# Mutating a nanobody against competence damage-inducible protein A

The target, competence damage-inducible protein A from Entomoplasmatales (possibly one domain of it): MVDTGNSTERGLCKILYFLIDCGEQMKILATEVLTILHEQNLKISACESFTGGMFSNKLTNIPGSSKVFVGSFISYSETMKKNIVKVSKRVIKKYGVISQECAEEMVLKTQKLLKSHLTISFTGNAGPTSLENKNVGTAYISILFLGRLESFKFEMKTEDRYKFKIGAVNFAFKEILNLIKK

The starting nanobody, numbered sequentially along its chain: QVQLQESGGGTVQPGGSLKLSCSAAPEPGVTILLMGWFRQAPGQEREFVAGILWQIRNTYYADSVKGRFTISRDNAMNAVYLQMNSVKAEDTAVYYCAALVSDRNKPPGEYDVYWGQGTQVTVSS

A model of the two together, with the target as the first chain:
């Protein structure tokens, strides 16, 4: 009754207070992802690189995430991608680590290892490095969900590494929701 | 898109108990993400009391009610309950049920909040 119309944003803030600070949309996105996957008895994992664990961190900030989140690799170096995740050396040689092909291998190998139903990968260049100006602000993200592989190119012109990581993670949550809400 | 129907309010003596109920009737394609209870005493802002993540079932409480109040849900009936034990004069307020929901027909990141009409709880000796 009170706040049922013109105060939707104030109502949203009040409800979200017991989870986190008002206005942080990413926590709602993470909660929605976890809720839907839990409802379907499905698990999620990740293979991160430039995001440094940020995606996994945002998920685990939601209490009860362990019921849905299996875990992740932080495959930051090329050596980690080749030797632990087992991304093909040929793929890395031919396409590089900042590529759709590498992102796809990361998600395929990670899902096989961790046995989740939805797996997401991140690889890209958050800058600011003069040695890699060509690919600064570019990320490749892949999602493997119940046999369906979807790949995305994420770009953001920014000098701020943190903003780029946050943008990529926010984009990833939205694309996961696009897949699982169908 | 979600109808919330509250019950259970009334007058209770200090130290007594009362159970509030709220049933939710979401339309097809609407997912309840969390439900909770808020309260508002005369002249004060509406404040959080207790909440539950719907599917994950983790529960949360305001410090003022920890150990005295318990929030729970019913799987079969889409209902949330607030068991109020050891009530105090300070617990006198209108109690509102609330639900945060998503809708399959809306873009990711768009959420809605629905409120019940409120139910009065009066703690008096």
């Amino acid at each position: 009754m009170v706040d049922t119309g013109n105060s939707t944003e104030r109502g949203l803030c009040k409800i979200l207070y017991f989870l986190i600070d008002c206005g942080e949309q990413m926590k709602i996105l993470a909660t929605e992802v976890l809720t839907i996957l839990h409802e379907q008895n499905l698990k999620i994992s990740a293979c991160e690189s430039f995001t440094g664990g940020m995606f996994s961190n945002k998920l685990t900030n939601i209490p009860g995430s362990s019921k849905v989140f299996v875990g992740s690799f932080i495959s930051y170096s090329e050596t980690m991608k080749k030797n632990i995740v087992k991304v093909s050396k040929r793929v890395i040689k031919k396409y590089g680590v900042i590529s759709q092909e590498c992102a796809e291998e990361m998600v395929l190998k990670t899902q096989k290892l961790l046995k989740s139903h939805l797996t997401i990968s991140f690889t890209g260049n958050a800058g600011p490095t003069s040695l890699e100006n060509k690919n600064v602000g570019t990320a490749y993200i892949s999602i493997l969900f119940l046999g369906r592989l979807e790949s995305f190119k994420f770009e953001m012109k920014t000098e701020d590494r943190y903003k780029f990581k946050i943008g990529a993670v926010n984009f990833a949550f939205k694309e996961i929701l696009n897949l699982i809400k169908k | 898109q979600v109808q919330l129907q509250e019950s259970g309010g009334g007058t209770v003596q200090p130290g007594g108990s009362l159970k509030l109920s709220c049933s939710a009737a979401p339309e097809p394609g609407v997912t309840i993400l969390l439900m909770g209870w808020f309260r508002q005493a005369p002249g004060q802002e509406r404040e959080f009391v207790a909440g539950i993540l719907w599917q994950i079932r983790n529960t949360y409480y305001a410090d003022s009610v920890k150990g005295r109040f318990t929030i729970s849900r019913d799987n079969a009936m889409n209902a949330v309950y607030l068991q109020m034990n050891s009530v105090k004069a300070e617990d006198t307020a209108v109690y509102y049920c609330a639900a945060l929901v998503s809708d399959r027909n809306k873009p990711p990141g768009e959420y809605d909040v629905y409120w019940g009409q409120g139910t009065q709880v009066t703690v008096s000796s």

Every structure and binding outcome here is computed, not measured.

## Step 1: G109→Q

Binder G109, in CDR3, makes a backbone hydrogen bond to target Q25. With glutamine here, predicted binding worsens, and the starting design stays. The variant has no reliable pose. The loop may need glycine's small size or backbone freedom.

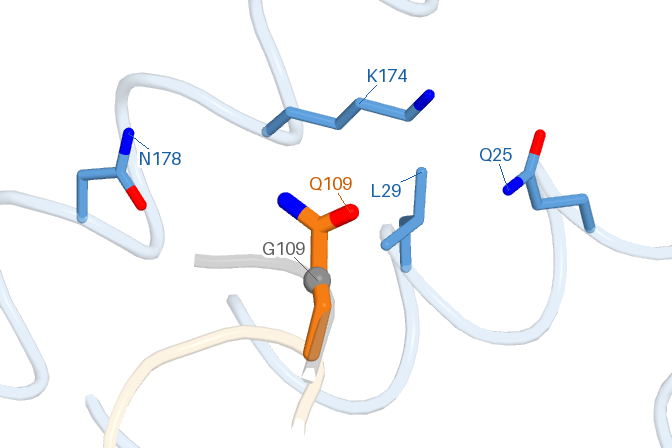
G109→Q near target Q25, L29, K174 and N178, with the old side chain gray, the new one orange and target residues blue. The close-ups each come from a single predicted structure, whose polar contacts are dashed; the description keeps to bonds found in a majority of the models.

## Step 2: Q55→A

Binder Q55, in CDR2, lies against target helix residues T35, H38 and E39. The alanine variant is predicted to bind better and becomes the best design so far.

A55 still touches T35 and E39 and forms a backbone hydrogen bond to H38, while binder K106 gains one to target K181. A shorter side chain may let CDR2 settle against the helix.

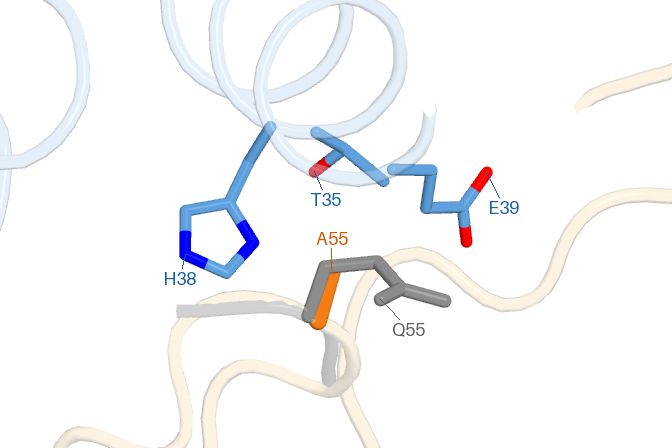
Q55→A with target T35, H38 and E39.

## Step 3: N58→G

Binder N58, in CDR2, rests on target loop residue P63. If glycine is introduced, predicted binding is about unchanged, so N58 stays. G58 only grazes P63 and G64, but binder L53 and A55 gain packing on target P63 and H38 respectively, perhaps compensating.

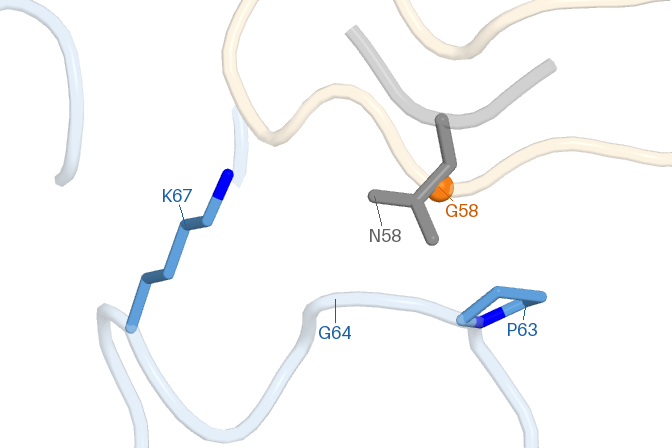
N58→G with target P63, G64 and K67.

## Step 4: L33→D

Binder L33, in CDR1, packs against target E32 and T35. Binding is likely far looser with aspartate, and the mutation is dropped. No dependable pose emerges. Aspartate probably both forfeits leucine's packing and brings a negative charge too near E32.

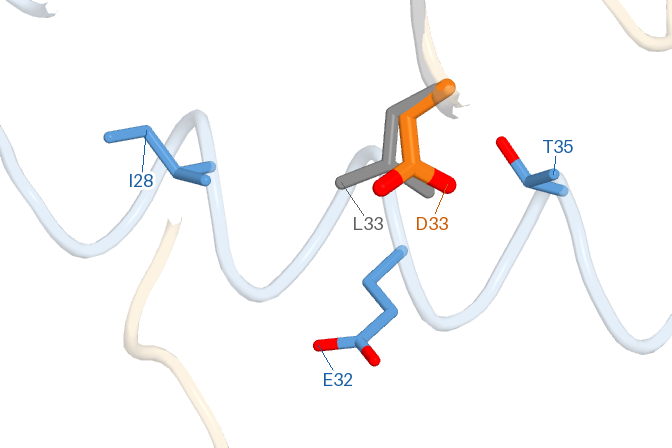
L33→D laid onto the earlier pose, with target I28, E32 and T35.

## Step 5: L53→T + Y111→H + V113→S

Binder L53, in CDR2, brushes target L19, T31, I62 and P63. In CDR3, Y111 packs on target I28, L29 and E32 and hydrogen-bonds to E32, while V113 covers target G11, L12 and I15.

Predicted binding worsens sharply, and the trio is discarded. The model cannot place it confidently. Smaller, more polar side chains probably suit these largely hydrophobic surfaces poorly, though no single mutation can be blamed.

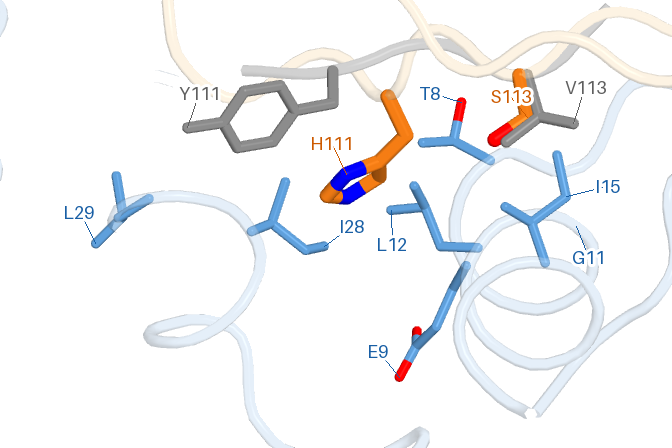
Y111→H + V113→S laid onto the earlier pose, with target L12, I15, I28 and L29.

## Step 6: N58→H + D103→Y + P108→D

Binder N58 touches target P63. In CDR3, D103 makes a backbone hydrogen bond to target K181, and P108 sits against target K174, L177 and N178.

This variant looks far worse in prediction than the best design so far and is set aside. Its pose is uncertain. Losing proline's rigidity and nonpolar packing is one possible cause.

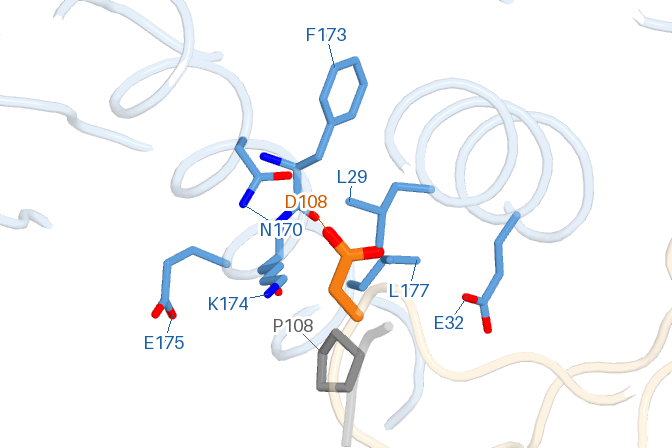
P108→D laid onto the earlier pose, with target F173, K174, E175 and L177.

## Step 7: T31→E + I56→A + D103→L

Binder T31, in CDR1, skims target T35 and E39. Binder I56, in CDR2, packs against target L34, H38, G64 and K67, with a backbone hydrogen bond to K67. Binder D103 bonds to target K181.

If all three change, severe impairment is predicted, so none is kept. There is no trustworthy pose. Alanine may leave a cavity, or glutamate may repel E39.

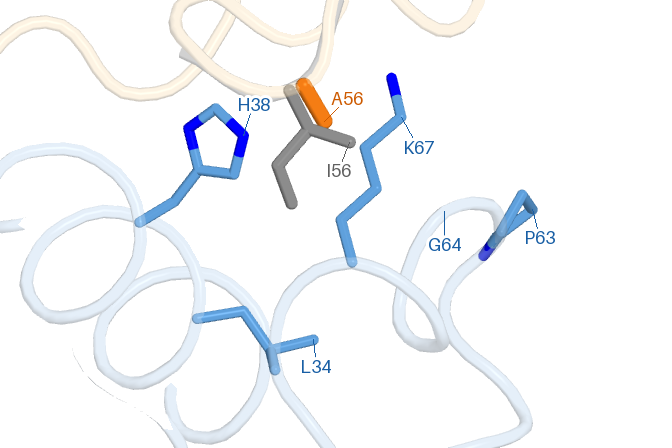
I56→A laid onto the earlier pose, with target L34, H38, G64 and K67.

## Step 8: A98→G

Binder A98, at the base of CDR3, just reaches target I15. With glycine, binding is likely on par with the best design so far, which keeps A98. G98 makes no lasting target contact, suggesting that the methyl group contributes little.

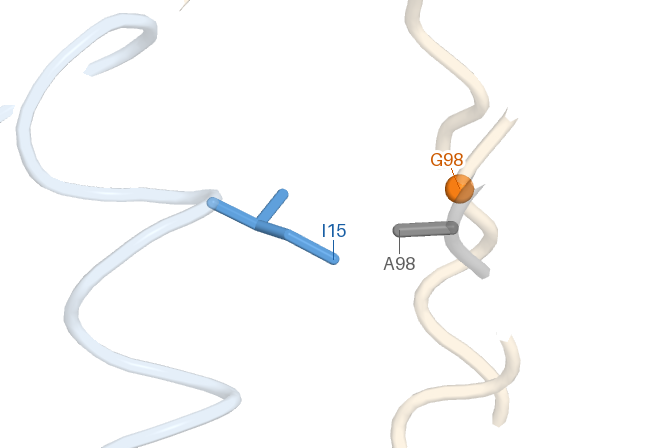
A98→G with target I15.

## Step 9: T31→V

Binder T31 lightly touches target T35 and E39. With the similarly shaped valine, predicted binding holds, and T31 is retained. V31 only brushes T35, so threonine's hydroxyl seems dispensable at this edge.

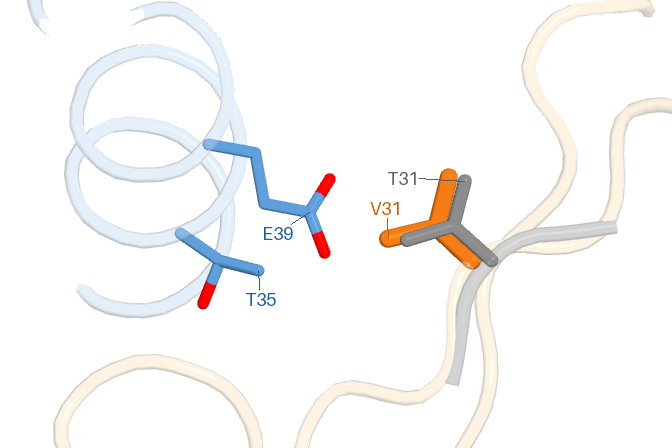
T31→V with target T35 and E39.

## Step 10: I56→L

Binder I56 nestles among target L34, H38, G64 and K67. The leucine variant looks like a better binder in prediction and becomes the best design so far.

L56 keeps the packing on L34, H38 and G64 and the backbone bond to K67. Packing on K67 is lost, as is binder A55's on target E39. The contacts do not explain the gain, though leucine's branching may fit more comfortably.

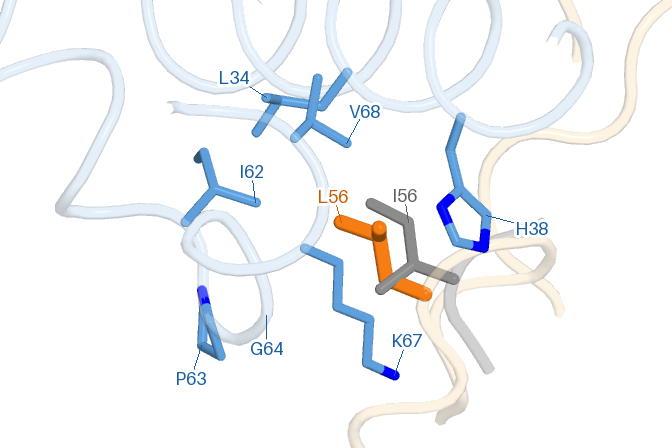
I56→L with target L34, H38, G64 and K67.

## Step 11: L53→T + N58→G + D112→P

Binder L53 grazes target T31, I62 and P63, and binder N58 rests on P63. Binder D112, in CDR3, has no consistent target contact. If these mutations are introduced, predicted binding falls steeply, so they are rejected.

T53 hydrogen-bonds to the P63 backbone, G58 skims P63 and G64, and P112 touches nothing steadily. Binder L100 gains target I28, while binder P108 loses target N178. Since N58→G alone was neutral, suspicion falls on losing L53 or on proline distorting CDR3.

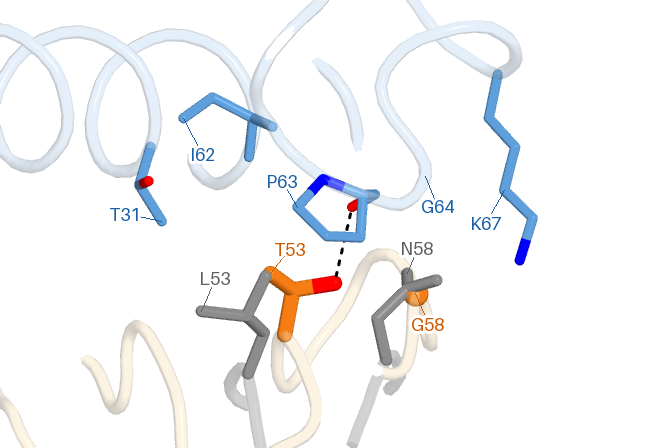
L53→T + N58→G with target T31, I62, P63 and G64.

## Step 12: L33→W + L53→R + D103→L

Binder L33 lies on target E32 and T35, L53 borders target T31, I62 and P63, and D103 bonds to target K181. Binding is likely much looser, and the set is dropped. With no reliable pose, crowding by tryptophan or arginine is only a guess.

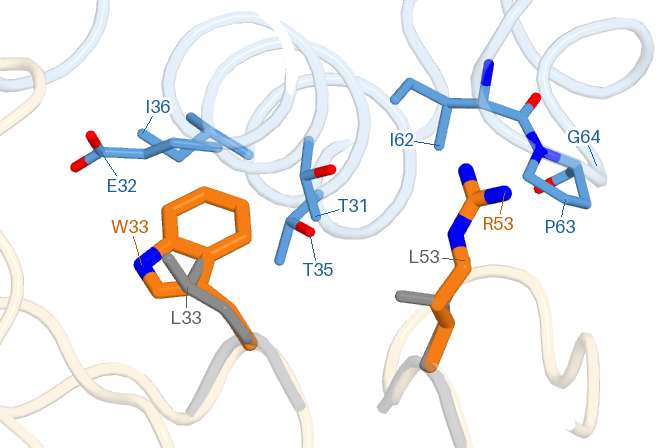
L33→W + L53→R laid onto the earlier pose, with target T31, E32, T35 and P63.

## Step 13: L53→W

Binder L53 makes only glancing contact with target T31, I62 and P63. With tryptophan, predicted binding worsens greatly, so leucine stays.

W53 packs on T31, but binder L56 loses target G64, and binder Y60 loses target L19 and P63. The large ring may wedge CDR2 away, so even a lightly touching position can have little room.

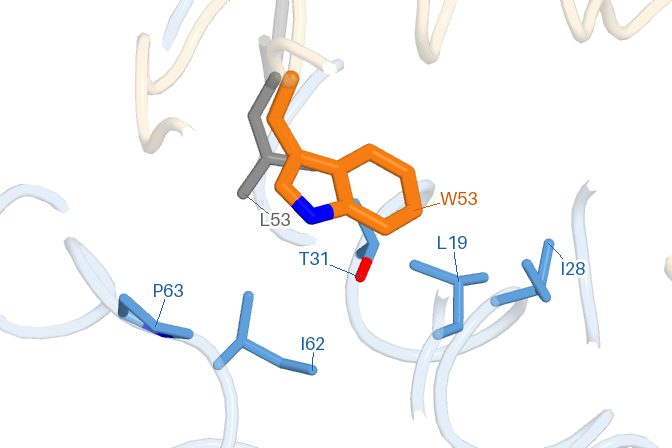
L53→W with target L19, T31, I62 and P63.

## Step 14: A55→L + L100→I + Y111→F

Binder A55 touches target T35, and L100, in CDR3, brushes target I20 and I28. Binder Y111 covers target I28, L29 and E32, hydrogen-bonding to E32.

This variant is predicted to bind far worse and is discarded. It has no convincing pose. Phenylalanine lacks tyrosine's hydroxyl and leucine restores bulk at 55, and either could matter.

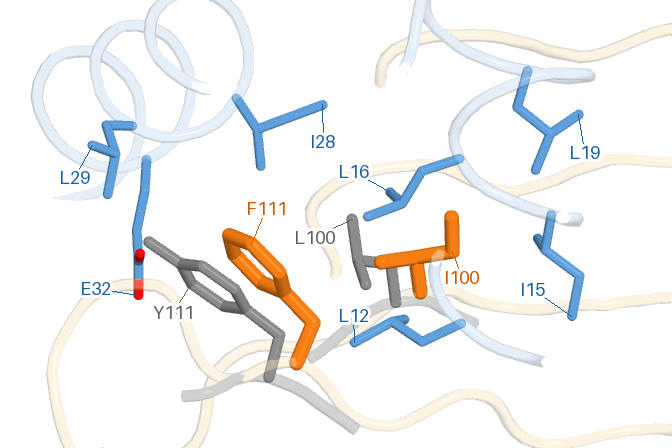
L100→I + Y111→F with target L16, I28, L29 and E32.

## Step 15: N58→S + D103→G + P108→E

Binder N58 meets target P63, D103 bonds to target K181, and P108 packs against target K174, L177 and N178. If all three change, a large loss of binding is expected, so none is adopted.

The pose is unresolved. As in step 6, an acid replaces P108, but positions 58 and 103 change too, leaving the cause open.

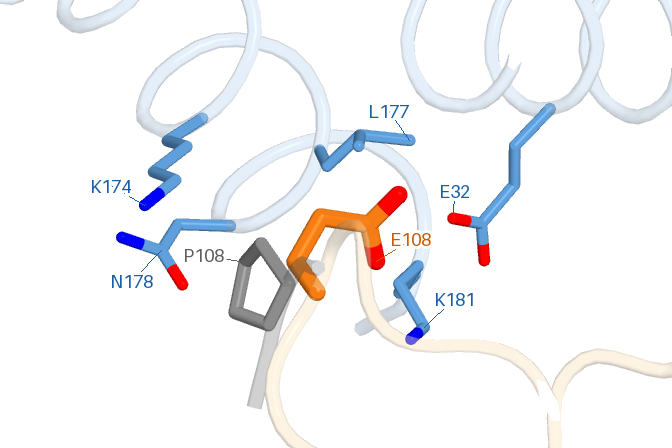
P108→E laid onto the earlier pose, with target K174, L177, N178 and K181.

## Step 16: V30→I + L34→I + D112→A

Binder L34, in CDR1, packs on target L19. Binder V30 (CDR1) and D112 make no steady target contact. Binding is likely tighter than for the best design so far, and all three mutations are kept.

I34 reaches both L19 and I20, while I30 and A112 still lack steady contacts. In the binder's framework, E45 gains a salt bridge to target K14, and W115 gains packing on target I15. Broader hydrophobic contact may help, but the credit cannot be divided.

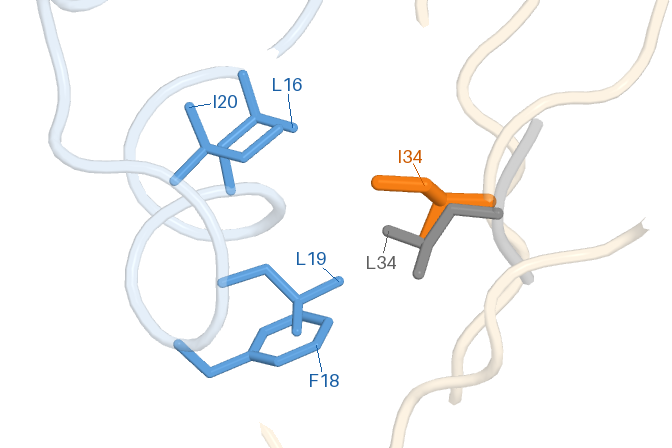
L34→I with target L16, F18, L19 and I20.

## The final design

The overall best carries V30→I + L34→I + Q55→A + I56→L + D112→A. It has a confidently modelled interface and is predicted to bind far better than the start.

Final sequence: QVQLQESGGGTVQPGGSLKLSCSAAPEPGITILIMGWFRQAPGQEREFVAGILWALRNTYYADSVKGRFTISRDNAMNAVYLQMNSVKAEDTAVYYCAALVSDRNKPPGEYAVYWGQGTQVTVSS

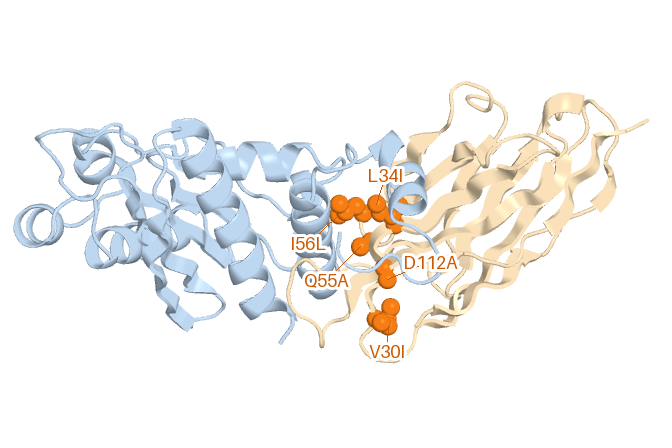
The final complex, with the target pale blue, the binder pale orange and the changed side chains as orange spheres.

## What this target wants

The predictions favor nonpolar cover for target I15, F18, L19 and I20, supplied by binder I34, F38, F48, Y60, V113 and W115, with binder E45 pairing with target R10 and K14 nearby.

Around target E32 and T35, they favor binder L33, hydrogen-bonding partners for E32 at S102 and Y111, and a small residue at 55. Beside the target's P63 loop, leucine fares best of the residues tried at binder 53 and 56. Binder G109 is worth keeping against target Q25. So, less certainly, are D103 and P108 against the target's C-terminal end, though neither was changed alone.

Binder positions 31, 58 and 98 each tolerate a modest change. The predictions argue against aspartate at 33, tryptophan at 53 and glutamine at 109, and more tentatively against acids at 108 or polar replacements on the hydrophobic surfaces.